Designing a minibinder against a DJ-1/PfpI domain

The chemical problem at this site was to give an exposed strand edge partners for its backbone hydrogen bonds while covering the nonpolar side chains on either side and accommodating charges at the rim. The target was a DJ-1/PfpI domain-containing protein from Desulfobacterales, possibly a single domain of it. All structures and binding outcomes here were computed and would need to be checked by experiment.

Target sequence: MTINTGIFIYNEVEVLDFAGPFEVFTTASRVKSRQTKNTQPFFNVFTIGEKKEVIRARGGLSIIPEYGVNGHPAIDLLIIPGGVVTAAGISAGIDMSLYLVSRLADSKLALDTARQMEYNWKQNP

Starting binder, 90 residues: MELIEEVERKGISLRFFKMGDVYFLIIKFKNVLVLMSFSAELYEVVKAVMIEALDEAADDDDDDDDDDDDDDENEKFTNRQINIFLRIVN

Backbone model:
Amino acid sequence: MTINTGIFIYNEVEVLDFAGPFEVFTTASRVKSRQTKNTQPFFNVFTIGEKKEVIRARGGLSIIPEYGVNGHPAIDLLIIPGGVVTAAGISAGIDMSLYLVSRLADSKLALDTARQMEYNWKQNP
Amino acid sequence: MELIEEVERKGISLRFFKMGDVYFLIIKFKNVLVLMSFSAELYEVVKAVMIEALDEAADDDDDDDDDDDDDDENEKFTNRQINIFLRIVN
Repeated sequence: MTINTGIFIYNEVEVLDFAGPFEVFTTASRVKSRQTKNTQPFFNVFTIGEKKEVIRARGGLSIIPEYGVNGHPAIDLLIIPGGVVTAAGISAGIDMSLYLVSRLADSKLALDTARQMEYNWKQNP
Repeated sequence: MELIEEVERKGISLRFFKMGDVYFLIIKFKNVLVLMSFSAELYEVVKAVMIEALDEAADDDDDDDDDDDDDDENEKFTNRQINIFLRIVN
């Protein structure tokens, strides 16, 4: 079973607000594939913009979404970053993504994914 | 992370989570799960706009946009996120 995971990106989005979830779900897929010897990714991760045109993330990073709002694959999980930068918003996106891995797969995969990323997931005391 | 509120309308589930100063909204709509993030100061606005949008989904609107709002920046941002969600999942 493959979970199609779209991440929406737009002008002035914070880099880690989309890249954090991207890294979590792609890493979870690689860890899962290695553990099950299944080459089909558990999370099929792609980026979506309003149009398939370059966007500029905050700080000036240029990114080309893989799809526009039309023409993207069917979506099972959609991530819409909120552009929140105050306090600890960046790490919270990674923590929430790991939570979703635990709910959509299992807690072991979420922990193994956090370990692979060398990320101190708050659930892991 | 704490589940702080859950709202269900017409088969659509809204679950709000708090993690520090960041709030997350998980929307289950048909077979799609949507994750949105926003600041804590936006919580009441996001909740109100989302509930209103769910209640209006059954009707066509005739008093839709107020494009001359005087700087309600939070509500405009929230509506944009909802419109993006609807365009992608429909």

The binder's fourth strand paired with target Asp76, Leu78, Ile80 and Gly82. Its second and third strands covered the target helix bearing Met96, and its second helix lay against target Phe8 and Glu50. Each trial mutated the parent sequence, meaning the best binder up to that point.

The first trial combined Phe24→Thr and Leu33→Tyr. Phe24, on the third strand, had rested against target Ala92, Gly93 and Met96, while Leu33, on the pairing strand, made backbone hydrogen bonds with target Asp76 and Leu78 and touched Leu77. The pair was predicted to disfavor binding strongly and was discarded. No reliable complex emerged. Lost nonpolar cover or crowding by tyrosine could have been responsible, but the two could not be separated.

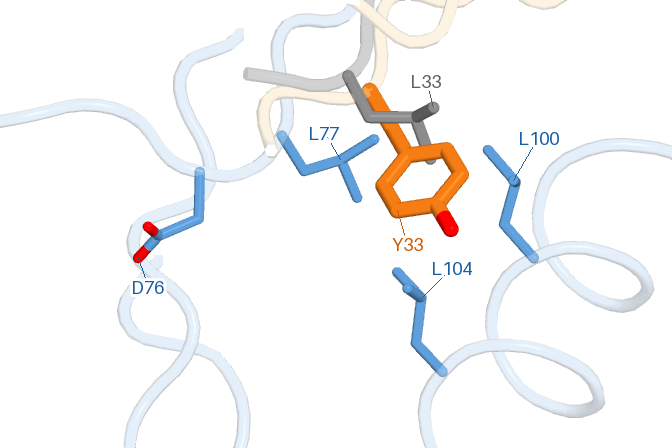
Leu33→Tyr near target Asp76, Leu77, Leu100 and Leu104, with the old side chain gray, the new one orange and target residues blue. In every panel, a dashed line is a polar contact in that particular model; the text counts only contacts that most of the models share.

Trial 2 made Phe38→Tyr on the pairing strand, where the phenylalanine had only grazed target Val84. In the model, the binder appeared no better or worse at binding, and the parent sequence stayed. Tyrosine brushed target Gly82 instead, suggesting a position too peripheral for an added hydroxyl to matter.

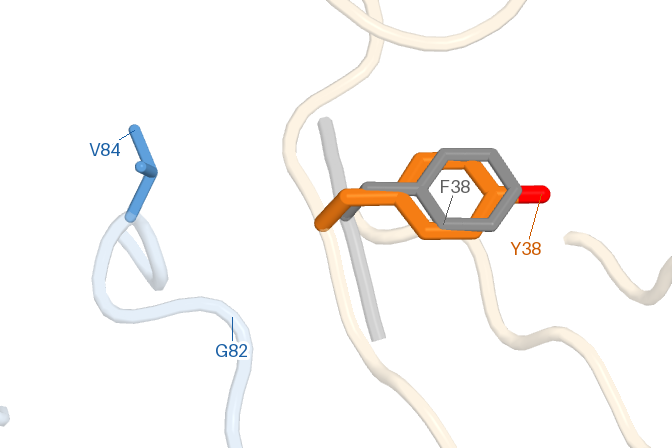
Phe38→Tyr beside target Gly82 and Val84.

Trial 3 tested Leu33→Glu, replacing the side chain that lay against target Leu77. This weakened predicted binding and was dropped. Glutamate kept the backbone bonds and formed a salt bridge with target Arg103, but lost the Leu77 contact. The ion pair probably could not repay the cost of putting a charge among the target's leucines.

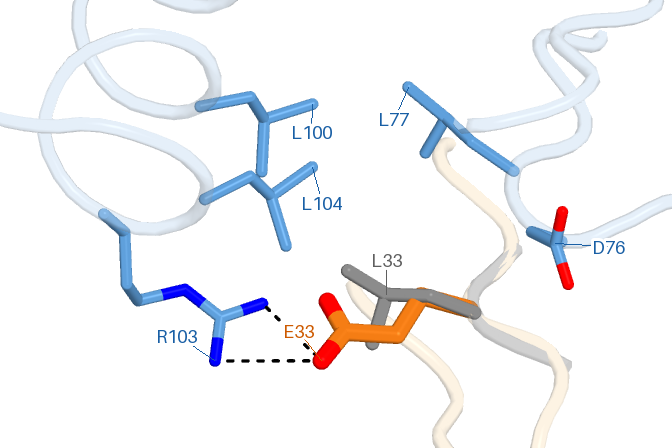
Leu33→Glu with target Asp76, Leu77, Leu100, Arg103 and Leu104.

Trial 4 introduced Phe17→Leu and Lys18→Leu on the second strand. Phe17 had touched target Met96, and Lys18 had no lasting contact. Together they were computed to favor binding, and both entered the parent sequence. Leu17 still met Met96 and Leu18 stayed clear of the target, while binder Phe77 and Ile84 gained contacts with target Tyr10 and Glu50, respectively. The binder may have seated itself better, though neither mutation could be credited alone.

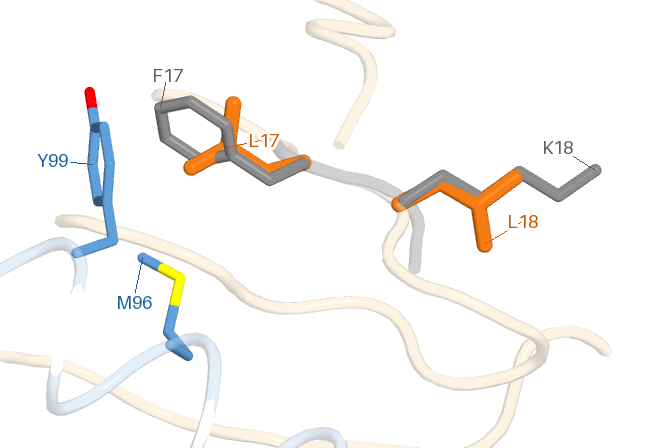
Phe17→Leu and Lys18→Leu, shown with target Met96 and Tyr99.

Trial 5 made Met36→Arg on the pairing strand, where methionine had packed against target Ile80. The modelled binder was far worse at binding, and the mutation was rejected. Arginine still reached Ile80, and binder Arg80 gained a salt bridge with target Glu50, but binder Ser37 lost its backbone bond to target Ile80. A charge on this nonpolar face likely disturbed the strand pairing.

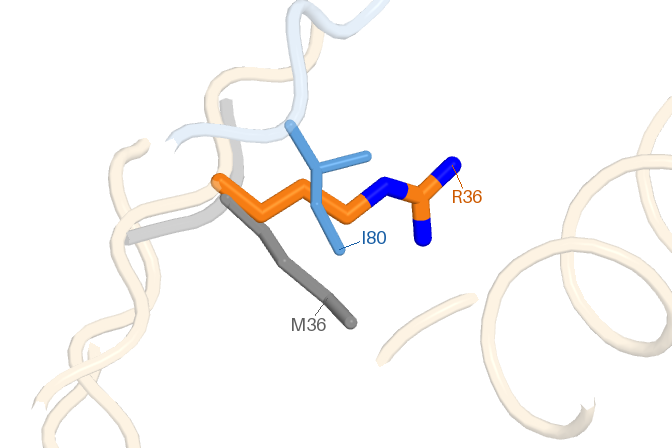
Met36→Arg against target Ile80.

Trial 6 shortened a residue of the second helix with Ile84→Val. The isoleucine had contacted target Phe8 and Glu50. Predicted binding was essentially unchanged, so the parent sequence was retained. Valine lost Glu50 but kept Phe8, which suggested that the contact with the ring was the more useful one.

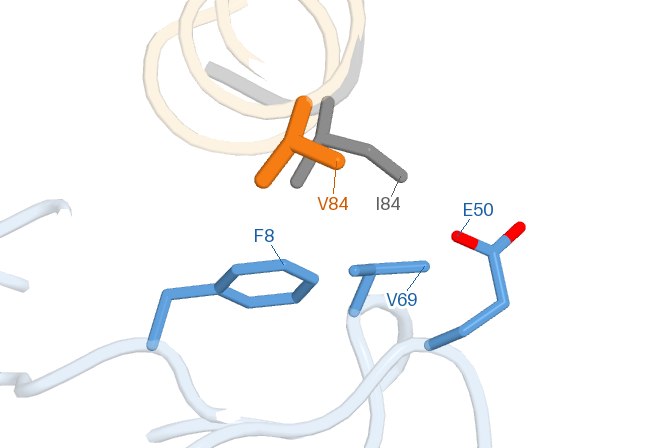
Ile84→Val near target Phe8, Glu50 and Val69.

Trial 7 made Phe85→Trp in the same helix, where the phenyl ring had lain against target Ile80. This was predicted to disfavor binding and was not kept. Tryptophan also touched Ile80, so the contacts did not explain the decline. The larger ring may have fitted poorly between helix and sheet.

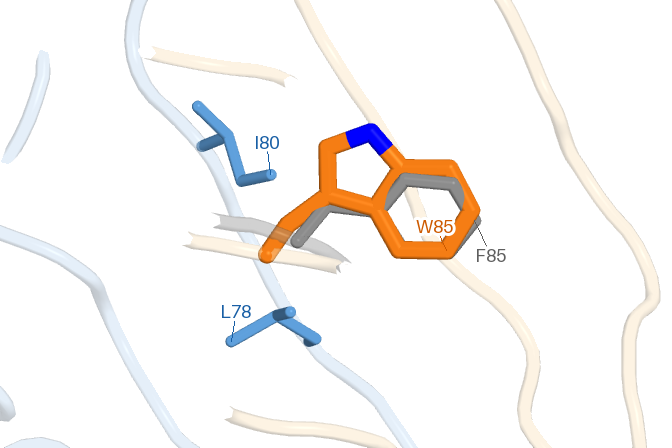
Phe85→Trp beside target Leu78 and Ile80.

Trial 8 placed Asn31→Leu in the loop leading into the pairing strand, where asparagine had made only glancing contact with target Asp76. In the model, the binder became much worse at binding, and the parent sequence stood. No dependable bound arrangement was found. Asparagine readily adopts turn conformations that are costly for leucine, so it may have been positioning the strand.

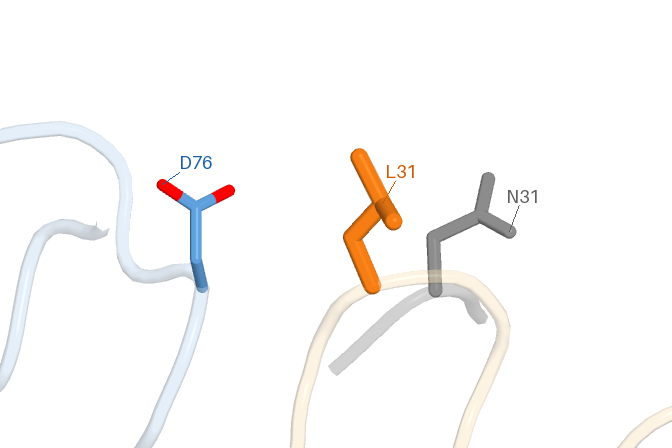
Asn31→Leu next to target Asp76.

Trial 9 tried Phe24→Met, removing the ring that covered target Ala92, Gly93 and Met96. It weakened computed binding and was set aside. Methionine kept Met96 but shifted toward target Tyr99 and Leu100, leaving Ala92 and Gly93, and binder Ser37 lost its backbone bond to target Ile80. A flat ring probably covered the shallow surface over alanine and glycine better than a flexible chain could.

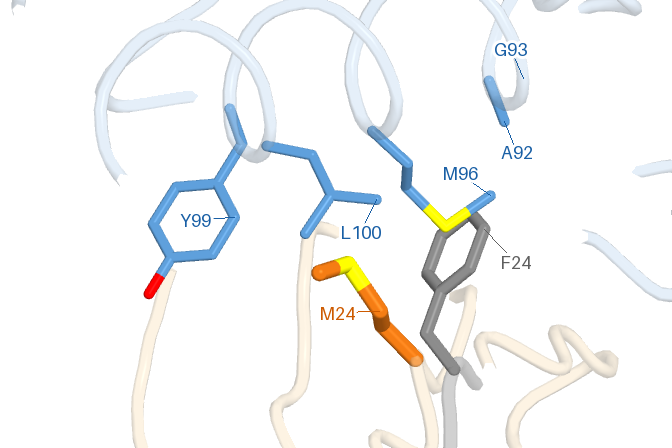
Phe24→Met with target Ala92, Gly93, Met96, Tyr99 and Leu100.

Trial 10 revisited Phe38→Tyr in the updated parent sequence, whose phenylalanine still just reached target Val84. Its predicted influence on binding was neutral, and it was not adopted. Tyrosine made no persistent target contact, again consistent with a position at the edge of the interface.

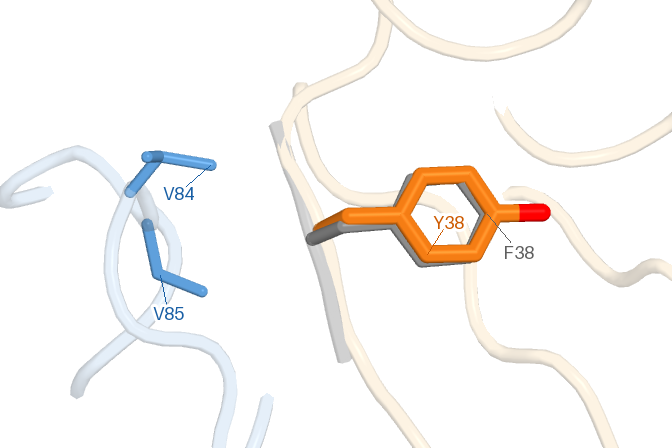
Phe38→Tyr near target Val84 and Val85.

Trial 11 paired Phe24→Ile with Arg87→Asn. Phe24 had covered target Ala92, Gly93 and Met96, and Arg87, in the second helix, had formed a salt bridge with target Glu50. The model left this binder far worse at binding, and both mutations were discarded. The complex could not be placed with confidence. Removing the ring and the ion pair plausibly loosened both flanks of the pairing strand, though their shares were unknown.

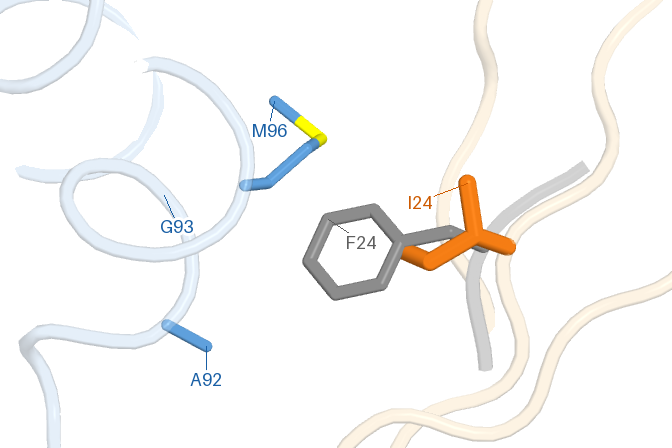
Phe24→Ile facing target Ala92, Gly93 and Met96.

Trial 12 made Met19→His on the second strand, where methionine had touched target Ala92, Asp95 and Met96. Computed binding stayed about level, and the parent sequence was unchanged. Histidine hydrogen-bonded to target Asp95 and the backbone of Lys122, and reached Gln123 and Pro125. It gave up Met96, however, and binder Ser37 lost its backbone bond to target Ile80, so gains and losses may have cancelled.

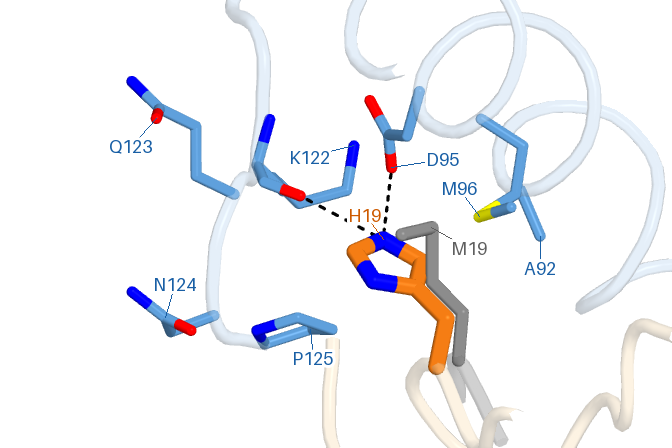
Met19→His among target Ala92, Asp95, Met96 and Lys122 through Pro125.

Trial 13 tested Leu33→Val at the pairing-strand position against target Leu77. It was expected to disfavor binding and was dropped. Valine preserved that contact and the backbone bonds, while binder Ile84 lost target Glu50 and binder Ile88 lost a hydrogen bond to target His72. The cause was unclear, but a shorter side chain may have filled the nonpolar space less completely.

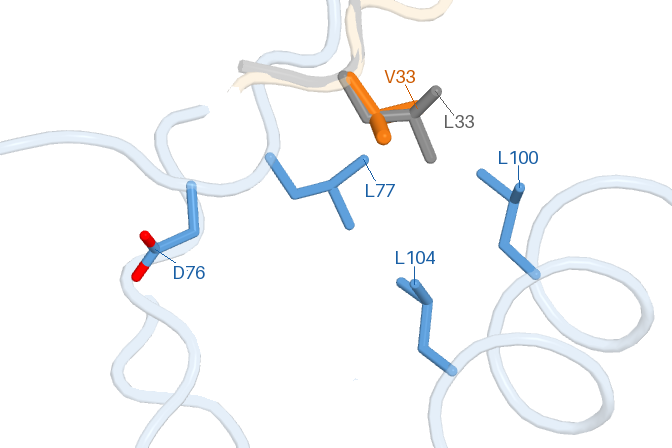
Leu33→Val near target Asp76, Leu77, Leu100 and Leu104.

Trial 14 made Lys10→Asn in a loop that had no stable hold on the target through this lysine. The modelled binder appeared to bind about as well as before, and the parent sequence stayed. Asparagine also made no contact, as might be expected for a polar exchange away from the interface.

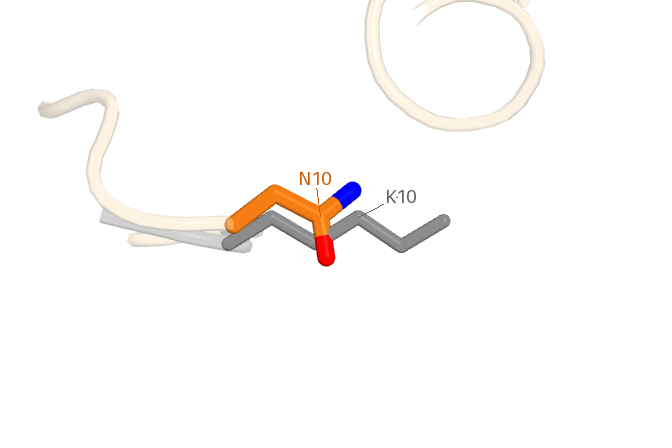
Lys10→Asn, with no target residue close enough to be drawn.

Trial 15 introduced Asp21→Gln in the loop before the third strand, where aspartate had lightly touched target Thr86, Ala88 and Gly89. This left predicted binding much the same and was not carried forward. Glutamine held none of those contacts, which suggested that they contributed little.

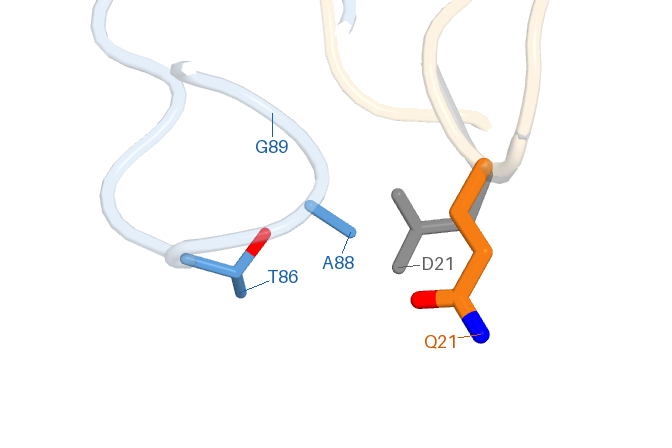
Asp21→Gln near target Thr86, Ala88 and Gly89.

Trial 16 made Ser39→Gln just beyond the pairing strand, where serine had rested on target Val84. The mutation was predicted to favor binding and joined the parent sequence. Glutamine touched the same valine. Its longer chain may have covered Val84 more fully, although no new contact accounted for the gain.

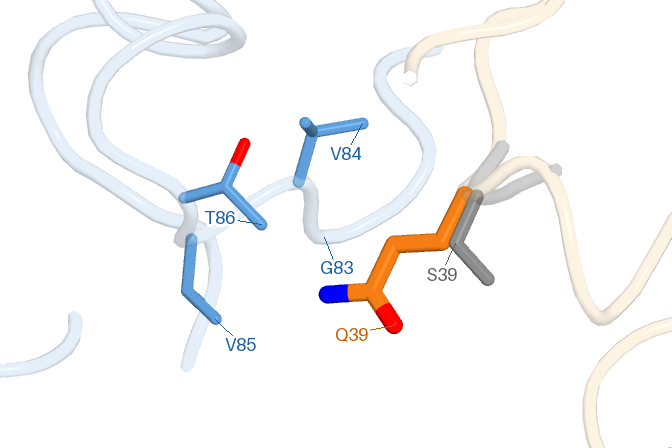
Ser39→Gln beside the target loop from Gly83 to Thr86.

Trial 17 combined Ile84→Val and Arg87→Pro in the second helix. Ile84 had contacted target Phe8 and Glu50, and Arg87 had been ion-paired with Glu50. In the model, the binder was much worse at binding, and the pair was rejected. Valine kept Phe8, proline made no lasting contact, and binder Ile88 lost its hold on target His72. Because Ile84→Val alone had been neutral in an earlier parent sequence, proline was the likelier cause, removing the salt bridge and perhaps distorting the helix.

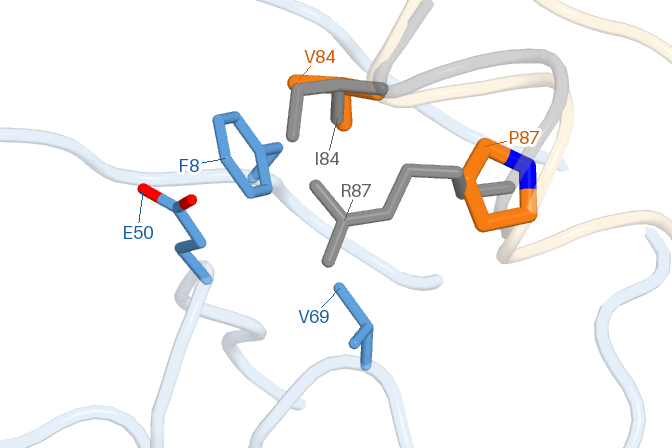
Ile84→Val and Arg87→Pro with target Phe8, Glu50 and Val69.

Trial 18 placed Val49→Arg in the first helix, where valine had no regular contact with the target. It strengthened predicted binding and was kept. Arginine made no steady contact either, so the interface did not explain the result. An indirect effect on the binder's fold was possible, since arginine suits a helix better than valine does.

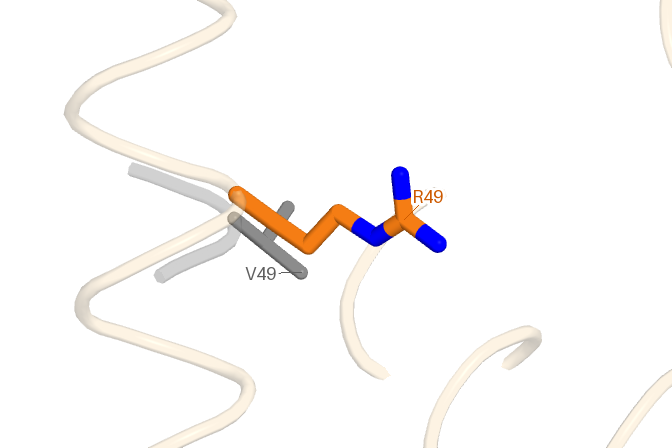
Val49→Arg, with no target residue near enough to be shown.

The best design carried Phe17→Leu, Lys18→Leu, Ser39→Gln and Val49→Arg. It was predicted to bind far better than the starting binder, and its interface was modelled with confidence.

Final binder sequence: MELIEEVERKGISLRFLLMGDVYFLIIKFKNVLVLMSFQAELYEVVKARMIEALDEAADDDDDDDDDDDDDDENEKFTNRQINIFLRIVN

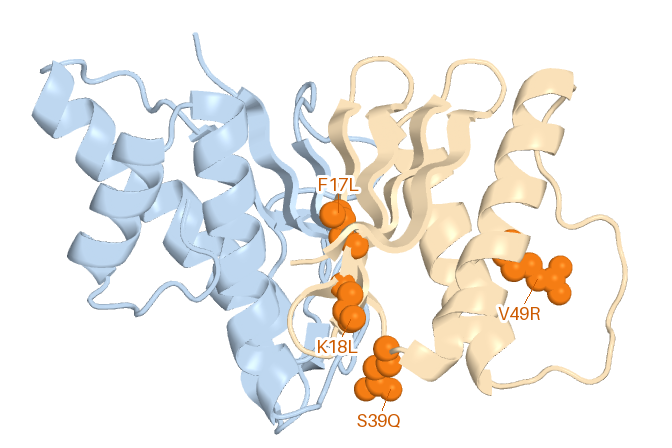
The whole final complex, with the target pale blue, the binder pale orange and side chains that differ from the start as orange spheres.

The predictions favored a binder that paired its backbone, through positions 33, 35 and 37, with target Asp76, Leu78, Ile80 and Gly82, and surrounded that pairing with well-fitted nonpolar side chains. On the binder, this meant leucine at 33 against target Leu77, methionine at 36 and phenylalanine at 85 against target Ile80, and a flat phenyl ring at 24 over target Ala92, Gly93 and Met96. Isoleucine or valine at 84 served target Phe8. Asparagine at 31 and glutamine at 39 were preferred at the ends of the strand. Arginine at 87, paired with target Glu50, appeared worth keeping, although it was never mutated alone. Leucines at 17 and 18 and arginine at 49 helped for less evident reasons, while binder positions 10, 19, 21 and 38 tolerated the substitutions tried.

The models argued against charges at binder positions 33 and 36, even where a salt bridge formed, and against shortening Leu33, enlarging Phe85, removing the ring at 24, putting leucine at 31 or, most likely, placing proline in the second helix.